Researcher: The target is a DNA-binding protein from Mycobacteriaceae: MTHSPEYESLKHASNRTGISVWTLREKIASGELRAYRFSDKPGAAIRVRRVDVDALFKPVIPDTIYAGQRRK

The starting antibody Fv is: VH: QVQLVESGGGVVQPGRSLRLSCAASGFTFSSNGMHWVRQAPGKGLEWVAIIFPEDNITYYADSVKGRFTISRDNSKNTLHLQMNSLRAEDTAIYYCAREYESFKGGVYKIFMDVWGQGTTVTVSS VL: QSVLTQPPSVSEAPRQRVTISCSGSSSNIGGNLVNWYQQFPGKAPKLLIYYAKNRASGVSDRFSGSKSGTSASLAISGLQSEDEAYYYCAAFDSSLDAGVFGGGTKLTVL

A model of the two together, with the target as the first chain:
């Protein structure tokens, strides 16, 4: 298995998940997605954690299909 | 201090092309997203395109997709809008706008804060 | 025509208070940050309010904003003749991957 970095660029996150870079930036600004950078200097690269991006997806479980299959 | 100046507008026939420029000064151009926004005569504002600093990723309004291309030259602090296959409905004042960006104390702020004065494009026979 | 809906015009007497509404959907105002722009005739737009309620630098505290559900509101108290302008709400729309504006509201101070 190829090792995936814990932190990724917005472009990489977008390509990986299908969430647009614009949506990711909006989520960072709203506080729904935490962002990281090496410094406060203008132009410093912004990174996000893979797990935090994935957590933006919420599962959809239809009652009629999964009534007997509940998360424990 | 922060200033945006658009140029390249004019009168052209339908089907022709124009290239708009936006000269930026007073800030670190390469670190900011940049927008084009237009306003048809007597009408409201319409967003046209954005270019993000992350690998120059772009998004377009559906009305211009496939005809317009936003680009930037960071060495010259210049934003461009290539407009091909122009139509009468593209007639408008075209503004460039800076997307302010700040990340201080873990607080991330982005919004369009500085606009140029606009350049006029008229598409008519 | 506009993705975000604003009244075409509002008016009120000097020193009174007026509100300008902006109605959208879950893909724009409901899920994203809202900004307000002021535009005087013949001039470029100017940022007034960002993130629904925060005033841009140099903007009077007579201007305030709010957001609830899929709607946003701009309030102007102590109306003055120099407040006569067009006011636009704006947001990102995640279903369109696009910026969207309201149709604009012309404010007249009677």
């Amino acid at each position: 298995m190829t090792h995936s970095p814990e932190y990724e660029s917005l472009k990489h996150a977008s390509n990986r998940t299908g969430i647009s870079v614009w949506t990711l930036r909006e989520k960072i600004a709203s506080g729904e997605l935490r962002a990281y950078r090496f410094s406060d200097k203008p132009g410093a690269a912004i990174r996000v954690r893979r797990v935090d991006v994935d957590a933006l997806f919420k599962p959809v479980i239809p009652d009629t299909i999964y009534a007997g299959q509940r998360r424990k | 201090q922060v200033q945006l100046v658009e140029s390249g507008g004019g009168v052209v026939q339908p089907g022709r092309s124009l290239r708009l420029s936006c000269a930026a000064s007073g800030f670190t151009f390469s670190s900011n997203g940049m927008h084009w926004v237009r306003q048809a005569p007597g009408k409201g504002l319409e967003w046209v395109a954005i270019i993000f600093p992350e690998d120059n990723i772009t998004y377009y309004a559906d009305s211009v997709k496939g005809r317009f291309t936003i680009s930037r030259d960071n060495s010259k602090n210049t934003l461009h809008l290539q407009m091909n296959s122009l139509r009468a409905e593209d007639t408008a004042i075209y503004y460039c706008a800076r997307e302010y960006e700040s990340f201080k104390g873990g607080v991330y702020k982005i919004f369009m804060d500085v606009w140029g004065q606009g350049t006029t494009v008229t598409v008519s026979s | 025509q506009s993705v975000l809906t604003q009244p075409p015009s509002v008016s009120e007497a000097p020193r009174q208070r007026v509100t300008i509404s902006c109605s959208g959907s879950s893909s724009n105002i409901g899920g994203n940050l809202v900004n307000w722009y002021q535009q005087f005739p013949g001039k470029a737009p100017k940022l007034l309010i960002y993130y629904a309620k925060n005033r841009a630098s140099g903007v009077s505290d007579r201007f305030s904003g709010s957001k609830s559900g899929t709607s946003a509101s701009l309030a102007i108290s102590g109306l003055q003749s120099e407040d006569e302008a067009y006011y636009y709400c704006a947001a990102f729309d995640s279903s369109l991957d696009a910026g969207v504006f309201g149709g604009g509201t012309k404010l007249t101070v009677l």

Where does it sit?

Modeller: On a helical surface that includes Trp22 and Arg25, and on neighbouring loops carrying Arg37, Gly43 and Arg47. Target residues have no prefix; H: and L: mark the antibody's heavy and light chains, each numbered sequentially. All structures here are computed, so every binding effect is a prediction, not a measurement.

Researcher: What do H:Phe52Tyr and H:Ile57Leu do in CDR-H2?

Modeller: The mutant ranks lower than the parent sequence, the best design so far. Tyrosine keeps phenylalanine's packing against Trp22 and Arg25, while leucine retains Val21 but loses Lys11. H:Ser31 also loses its hydrogen bond to the Gly43 backbone. Either substitution could be responsible.

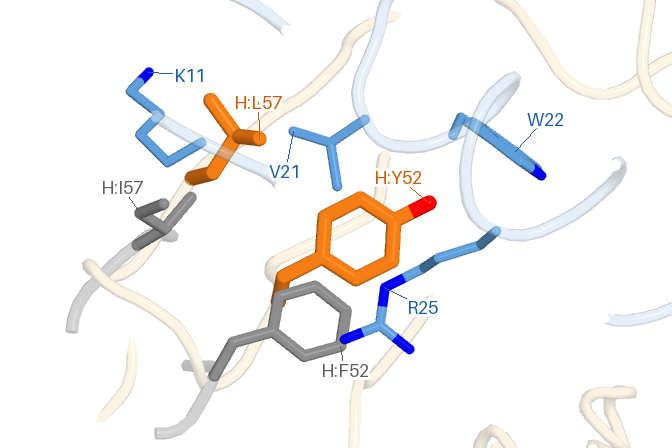
H:Phe52Tyr and H:Ile57Leu beside Lys11, Val21, Trp22 and Arg25, with old side chains gray, new ones orange and target residues blue. Each close-up shows one of several predicted models, with close polar atoms joined by dashes; the description keeps to bonds found in a majority of the models.

Researcher: And H:Tyr59Phe with L:Phe92Ala?

Modeller: Predicted affinity is essentially unchanged. In CDR-H2, phenylalanine gives up tyrosine's hydrogen bond to the Val21 backbone but still lies against Ser20 and Trp22. In CDR-L3, alanine loses Thr23 while keeping Trp22 and Glu26. Neither lost contact appears essential, and the parent sequence stays.

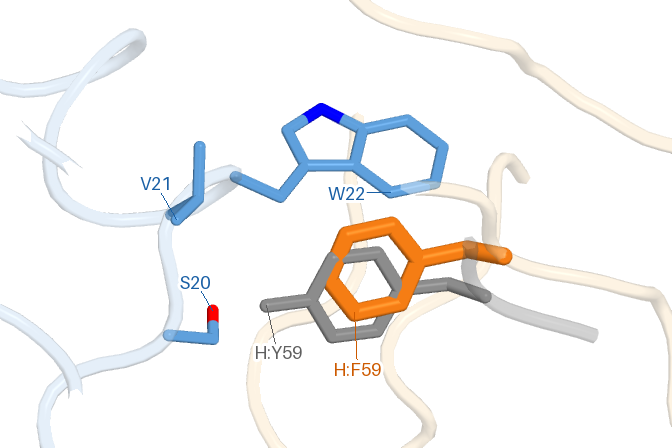
H:Tyr59Phe with Ser20, Val21 and Trp22.

Researcher: What about H:Ile57Trp and L:Phe92Tyr?

Modeller: The modelled interface deteriorates. Tryptophan still meets Lys11 and Val21, and tyrosine keeps the old packing while adding hydrogen bonds to Ser20 and Thr23. The contacts alone don't explain the decline.

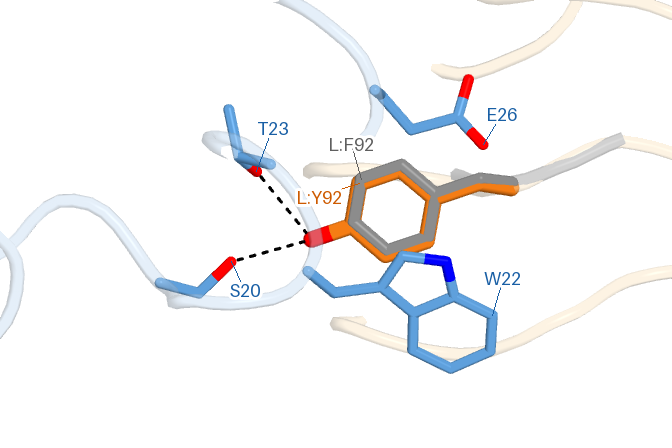
L:Phe92Tyr with Ser20, Trp22, Thr23 and Glu26.

Researcher: In CDR-H3, H:Phe103Leu and H:Tyr108Leu?

Modeller: The ranking barely moves, so neither is kept. H:Leu103 trades Tyr36 for Ile46, retaining Ala35 and Arg37. H:Leu108 stays on Ile28, leaves Ala29 and Ile46, and rests against Arg25 instead of hydrogen-bonding to it. Aliphatic side chains seem adequate here.

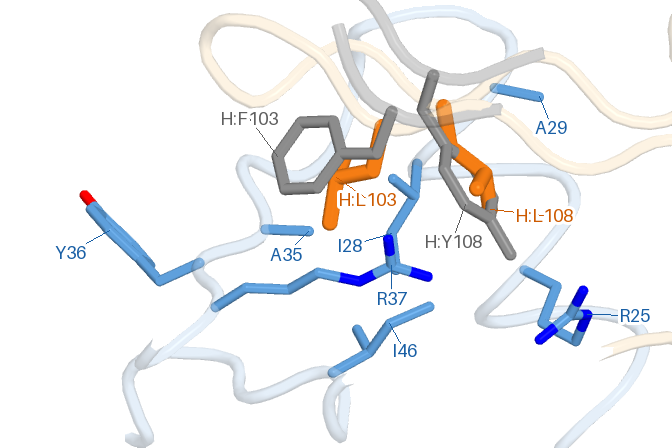
H:Phe103Leu and H:Tyr108Leu with Arg25, Ile28, Ala29, Ala35, Tyr36, Arg37 and Ile46.

Researcher: Suppose H:Tyr108Leu comes with H:Ile110Glu.

Modeller: Predicted affinity increases, and this becomes the parent sequence. H:Ile110 lay against Arg25 and Ala29; glutamate instead forms a salt bridge with Arg25. H:Leu108 touches only Ile28, and H:Glu54 gains a salt bridge with Arg47. Charge pairing plausibly helps, though the glutamate is never tested alone.

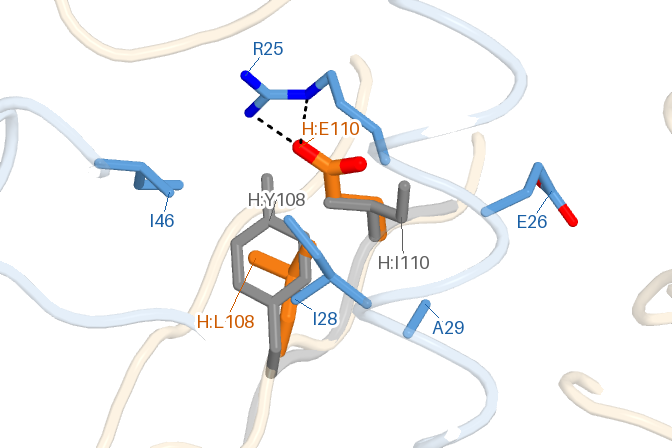
H:Tyr108Leu and H:Ile110Glu with Arg25, Glu26, Ile28, Ala29 and Ile46.

Researcher: How about H:Val107Ile and L:Ala98Ser?

Modeller: The predicted effect is neutral, and the parent sequence stands. Neither valine nor isoleucine at H:107 holds a stable contact, and L:98 only grazes Trp22 either way. Both positions look peripheral.

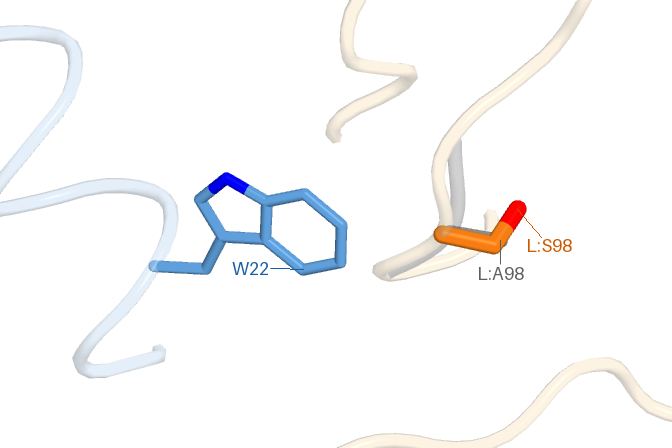
L:Ala98Ser near Trp22.

Researcher: H:Tyr59Leu together with H:Leu108Lys?

Modeller: That mutant ranks far lower. H:Leu59 keeps Trp22 but loses Ser20 and the hydrogen bond to Val21. Lysine retains Ile28 and reaches Ile46, yet brings a positive charge close to Arg25. The salt bridge from H:Glu54 shifts from Arg47 to Arg25. Repulsion and lost packing may both contribute.

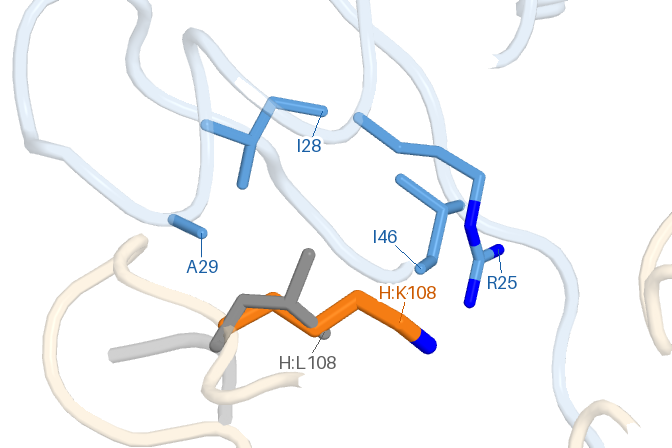
H:Leu108Lys with Arg25, Ile28, Ala29 and Ile46.

Researcher: What happens with H:Ile57Val and L:Gly99Ser?

Modeller: The modelled interface is about as good as before, so neither carries forward. The shorter valine keeps Val21 but loses Lys11, while serine settles against Trp22, which glycine only brushed. The Lys11 contact may be dispensable, or the substitutions may offset each other.

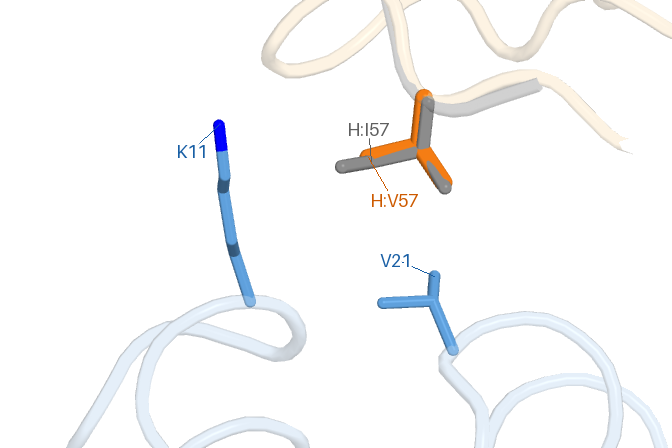
H:Ile57Val with Lys11 and Val21.

Researcher: And H:Glu54His with H:Glu110Gln?

Modeller: Predicted affinity holds steady, leaving the parent sequence in place. Histidine loses the Arg47 salt bridge and merely skims Gly43. Glutamine replaces its predecessor's salt bridge with packing and hydrogen bonds to Arg25, including its backbone. H:Glu101 now pairs with that arginine, which may compensate.

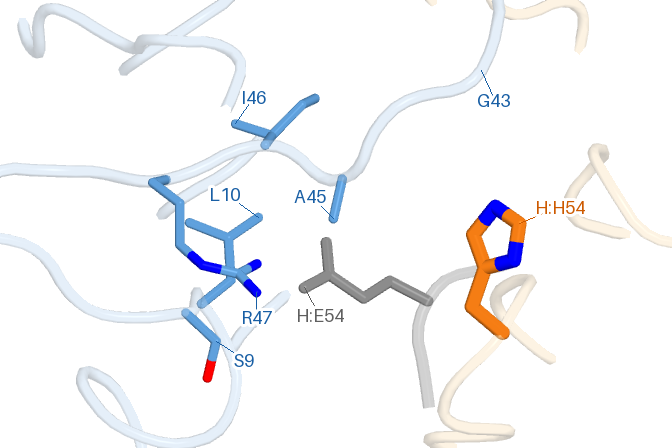
H:Glu54His with Ser9, Leu10, Gly43, Ala45, Ile46 and Arg47.

Researcher: What of H:Ser31Ala in CDR-H1 and H:Pro53His in CDR-H2?

Modeller: The pair is predicted to boost binding, and both join the parent sequence. Alanine sits against Pro42, which serine hardly reached, and histidine meets Gly43, where proline had no lasting contact. H:Glu54 adds packing on Ala45 and a hydrogen bond to the Ile46 backbone, and H:Glu101 forms a salt bridge with Arg25. A closer fit to this target loop is a likely explanation, with neither substitution isolated.

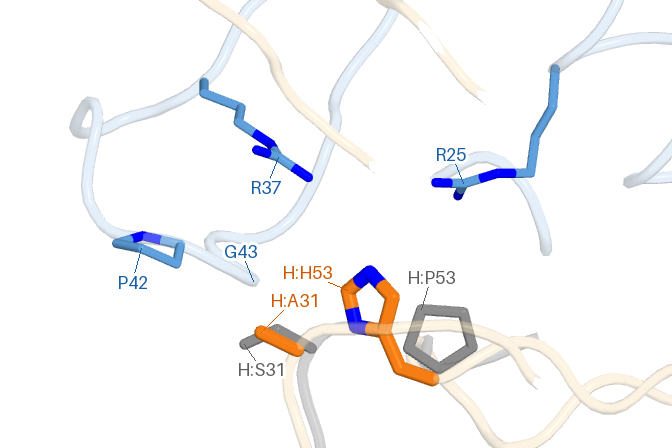
H:Ser31Ala and H:Pro53His with Arg25, Arg37, Pro42 and Gly43.

Researcher: H:Tyr59Ile plus L:Gly99His?

Modeller: The predicted effect is negative. Histidine gains contact with Trp22, but isoleucine, like leucine earlier, loses Ser20 and the hydrogen bond to Val21. The backbone of L:Leu33 also stops bonding to Glu26. Since phenylalanine was tolerated at H:59, the ring may matter more than the hydroxyl.

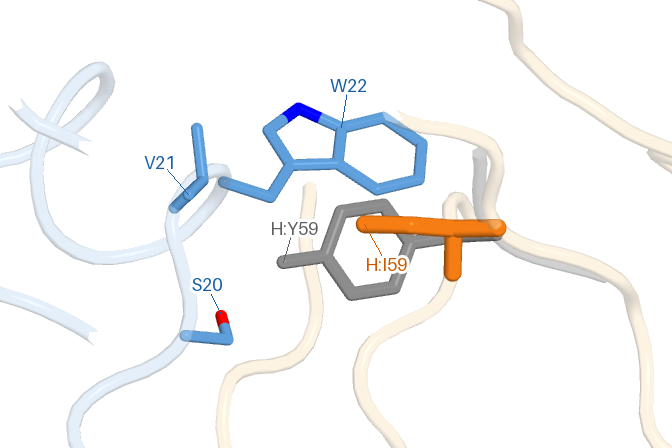
H:Tyr59Ile with Ser20, Val21 and Trp22.

Researcher: What if H:Phe52Tyr and L:Phe92Tyr are combined?

Modeller: Predicted affinity decreases. Both rings keep their packing, and L:Tyr92 again hydrogen-bonds to Ser20 and Thr23, but H:Glu101 loses its salt bridge with Arg25. Every mutant carrying either tyrosine has ranked lower. Perhaps burying a hydroxyl near Trp22 costs more than it returns.

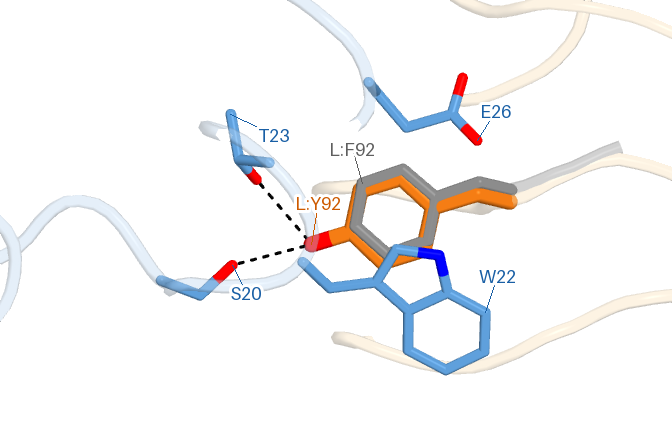
L:Phe92Tyr with Ser20, Trp22, Thr23 and Glu26.

Researcher: How do H:Glu54Lys and H:Ile57Pro fare?

Modeller: They are predicted to diminish binding. Lysine keeps Ala45 but forfeits the Arg47 salt bridge and the hydrogen bond to Ile46. Proline retains Val21 and loses Lys11. Uncharged histidine was tolerated at H:54 in an earlier parent sequence, so the positive charge, or proline's backbone constraint, may be the problem.

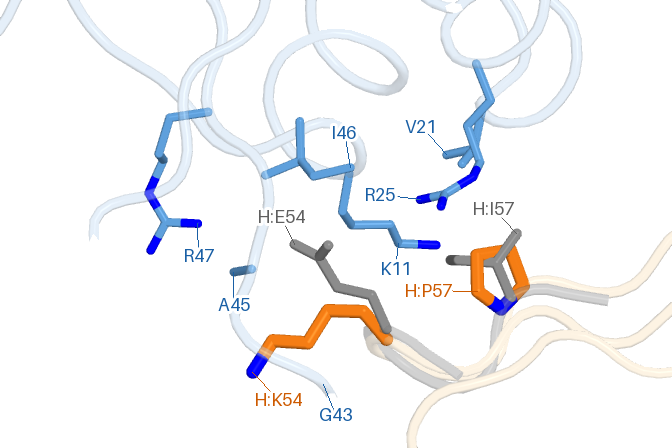
H:Glu54Lys and H:Ile57Pro with Lys11, Val21, Arg25, Gly43, Ala45, Ile46 and Arg47.

Researcher: And H:Ala31Pro with H:Glu110Gln?

Modeller: This mutant ranks lower. Proline still touches Pro42, but H:His53 loses Gly43. Glutamine again exchanges the Arg25 salt bridge for hydrogen bonds and packing. That exchange was tolerated before, so suspicion leans toward proline disturbing the fit to the loop.

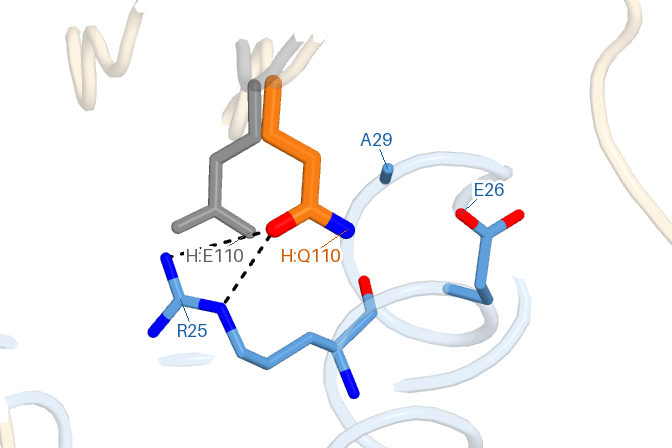
H:Glu110Gln with Arg25, Glu26 and Ala29.

Researcher: What about H:Tyr59Asn and H:Phe103Trp?

Modeller: The modelled interface deteriorates. Asparagine keeps only Trp22, losing Ser20 and Val21. Tryptophan retains Ala35 and Arg37 and trades Tyr36 for Ile28 and Ile46, while H:Glu101 loses a salt bridge with Arg37. The result fits a preference for a ring at H:59, although tryptophan's bulk could also hurt.

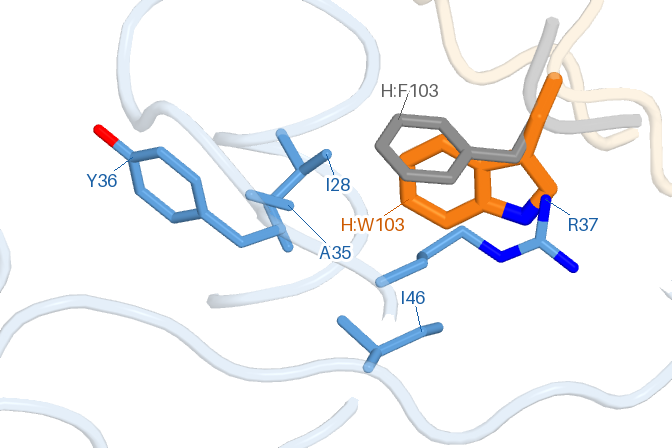
H:Phe103Trp with Ile28, Ala35, Tyr36, Arg37 and Ile46.

Researcher: Which design is best overall?

Modeller: The one carrying H:Ser31Ala, H:Pro53His, H:Tyr108Leu and H:Ile110Glu. It ranks far higher than the start, and its interface is predicted with confidence: VH: QVQLVESGGGVVQPGRSLRLSCAASGFTFSANGMHWVRQAPGKGLEWVAIIFHEDNITYYADSVKGRFTISRDNSKNTLHLQMNSLRAEDTAIYYCAREYESFKGGVLKEFMDVWGQGTTVTVSS VL: QSVLTQPPSVSEAPRQRVTISCSGSSSNIGGNLVNWYQQFPGKAPKLLIYYAKNRASGVSDRFSGSKSGTSASLAISGLQSEDEAYYYCAAFDSSLDAGVFGGGTKLTVL

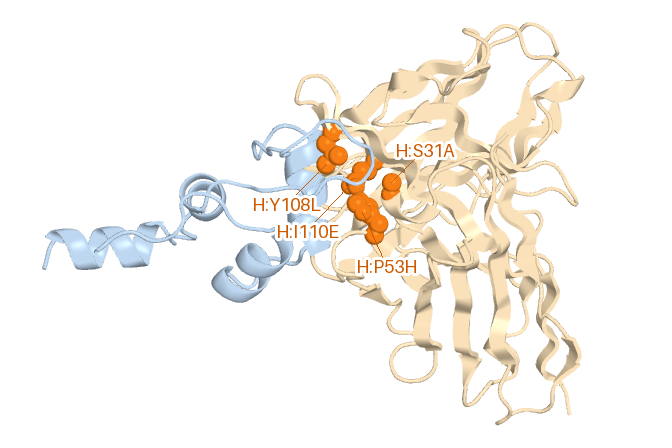
The final complex, with the target pale blue, the binder pale orange and side chains that differ from the start as orange spheres.

Researcher: So what does this target want?

Modeller: The predictions favor a largely hydrophobic, aromatic cradle for Trp22, built from H:His35, H:Trp47, H:Ile50, H:Phe52, H:Tyr59 and L:Phe92. They favor acidic partners for the arginines: H:Glu110 and H:Glu101 at Arg25, H:Glu101 also at Arg37, and H:Glu54 at Arg47, with some tolerance for neutral polar replacements. H:Ala31 and H:His53 fit against Pro42 and Gly43, while moderate-sized hydrophobic residues suit H:57, H:103 and H:108, facing Val21, Ala35 and Ile28 respectively.

They argue against lysine at H:54 or H:108, a nonaromatic H:59, tyrosine at H:52 or L:92, proline at H:31 or H:57, and tryptophan at H:57 or H:103. Because the substitutions come in pairs, each individual preference remains an inference.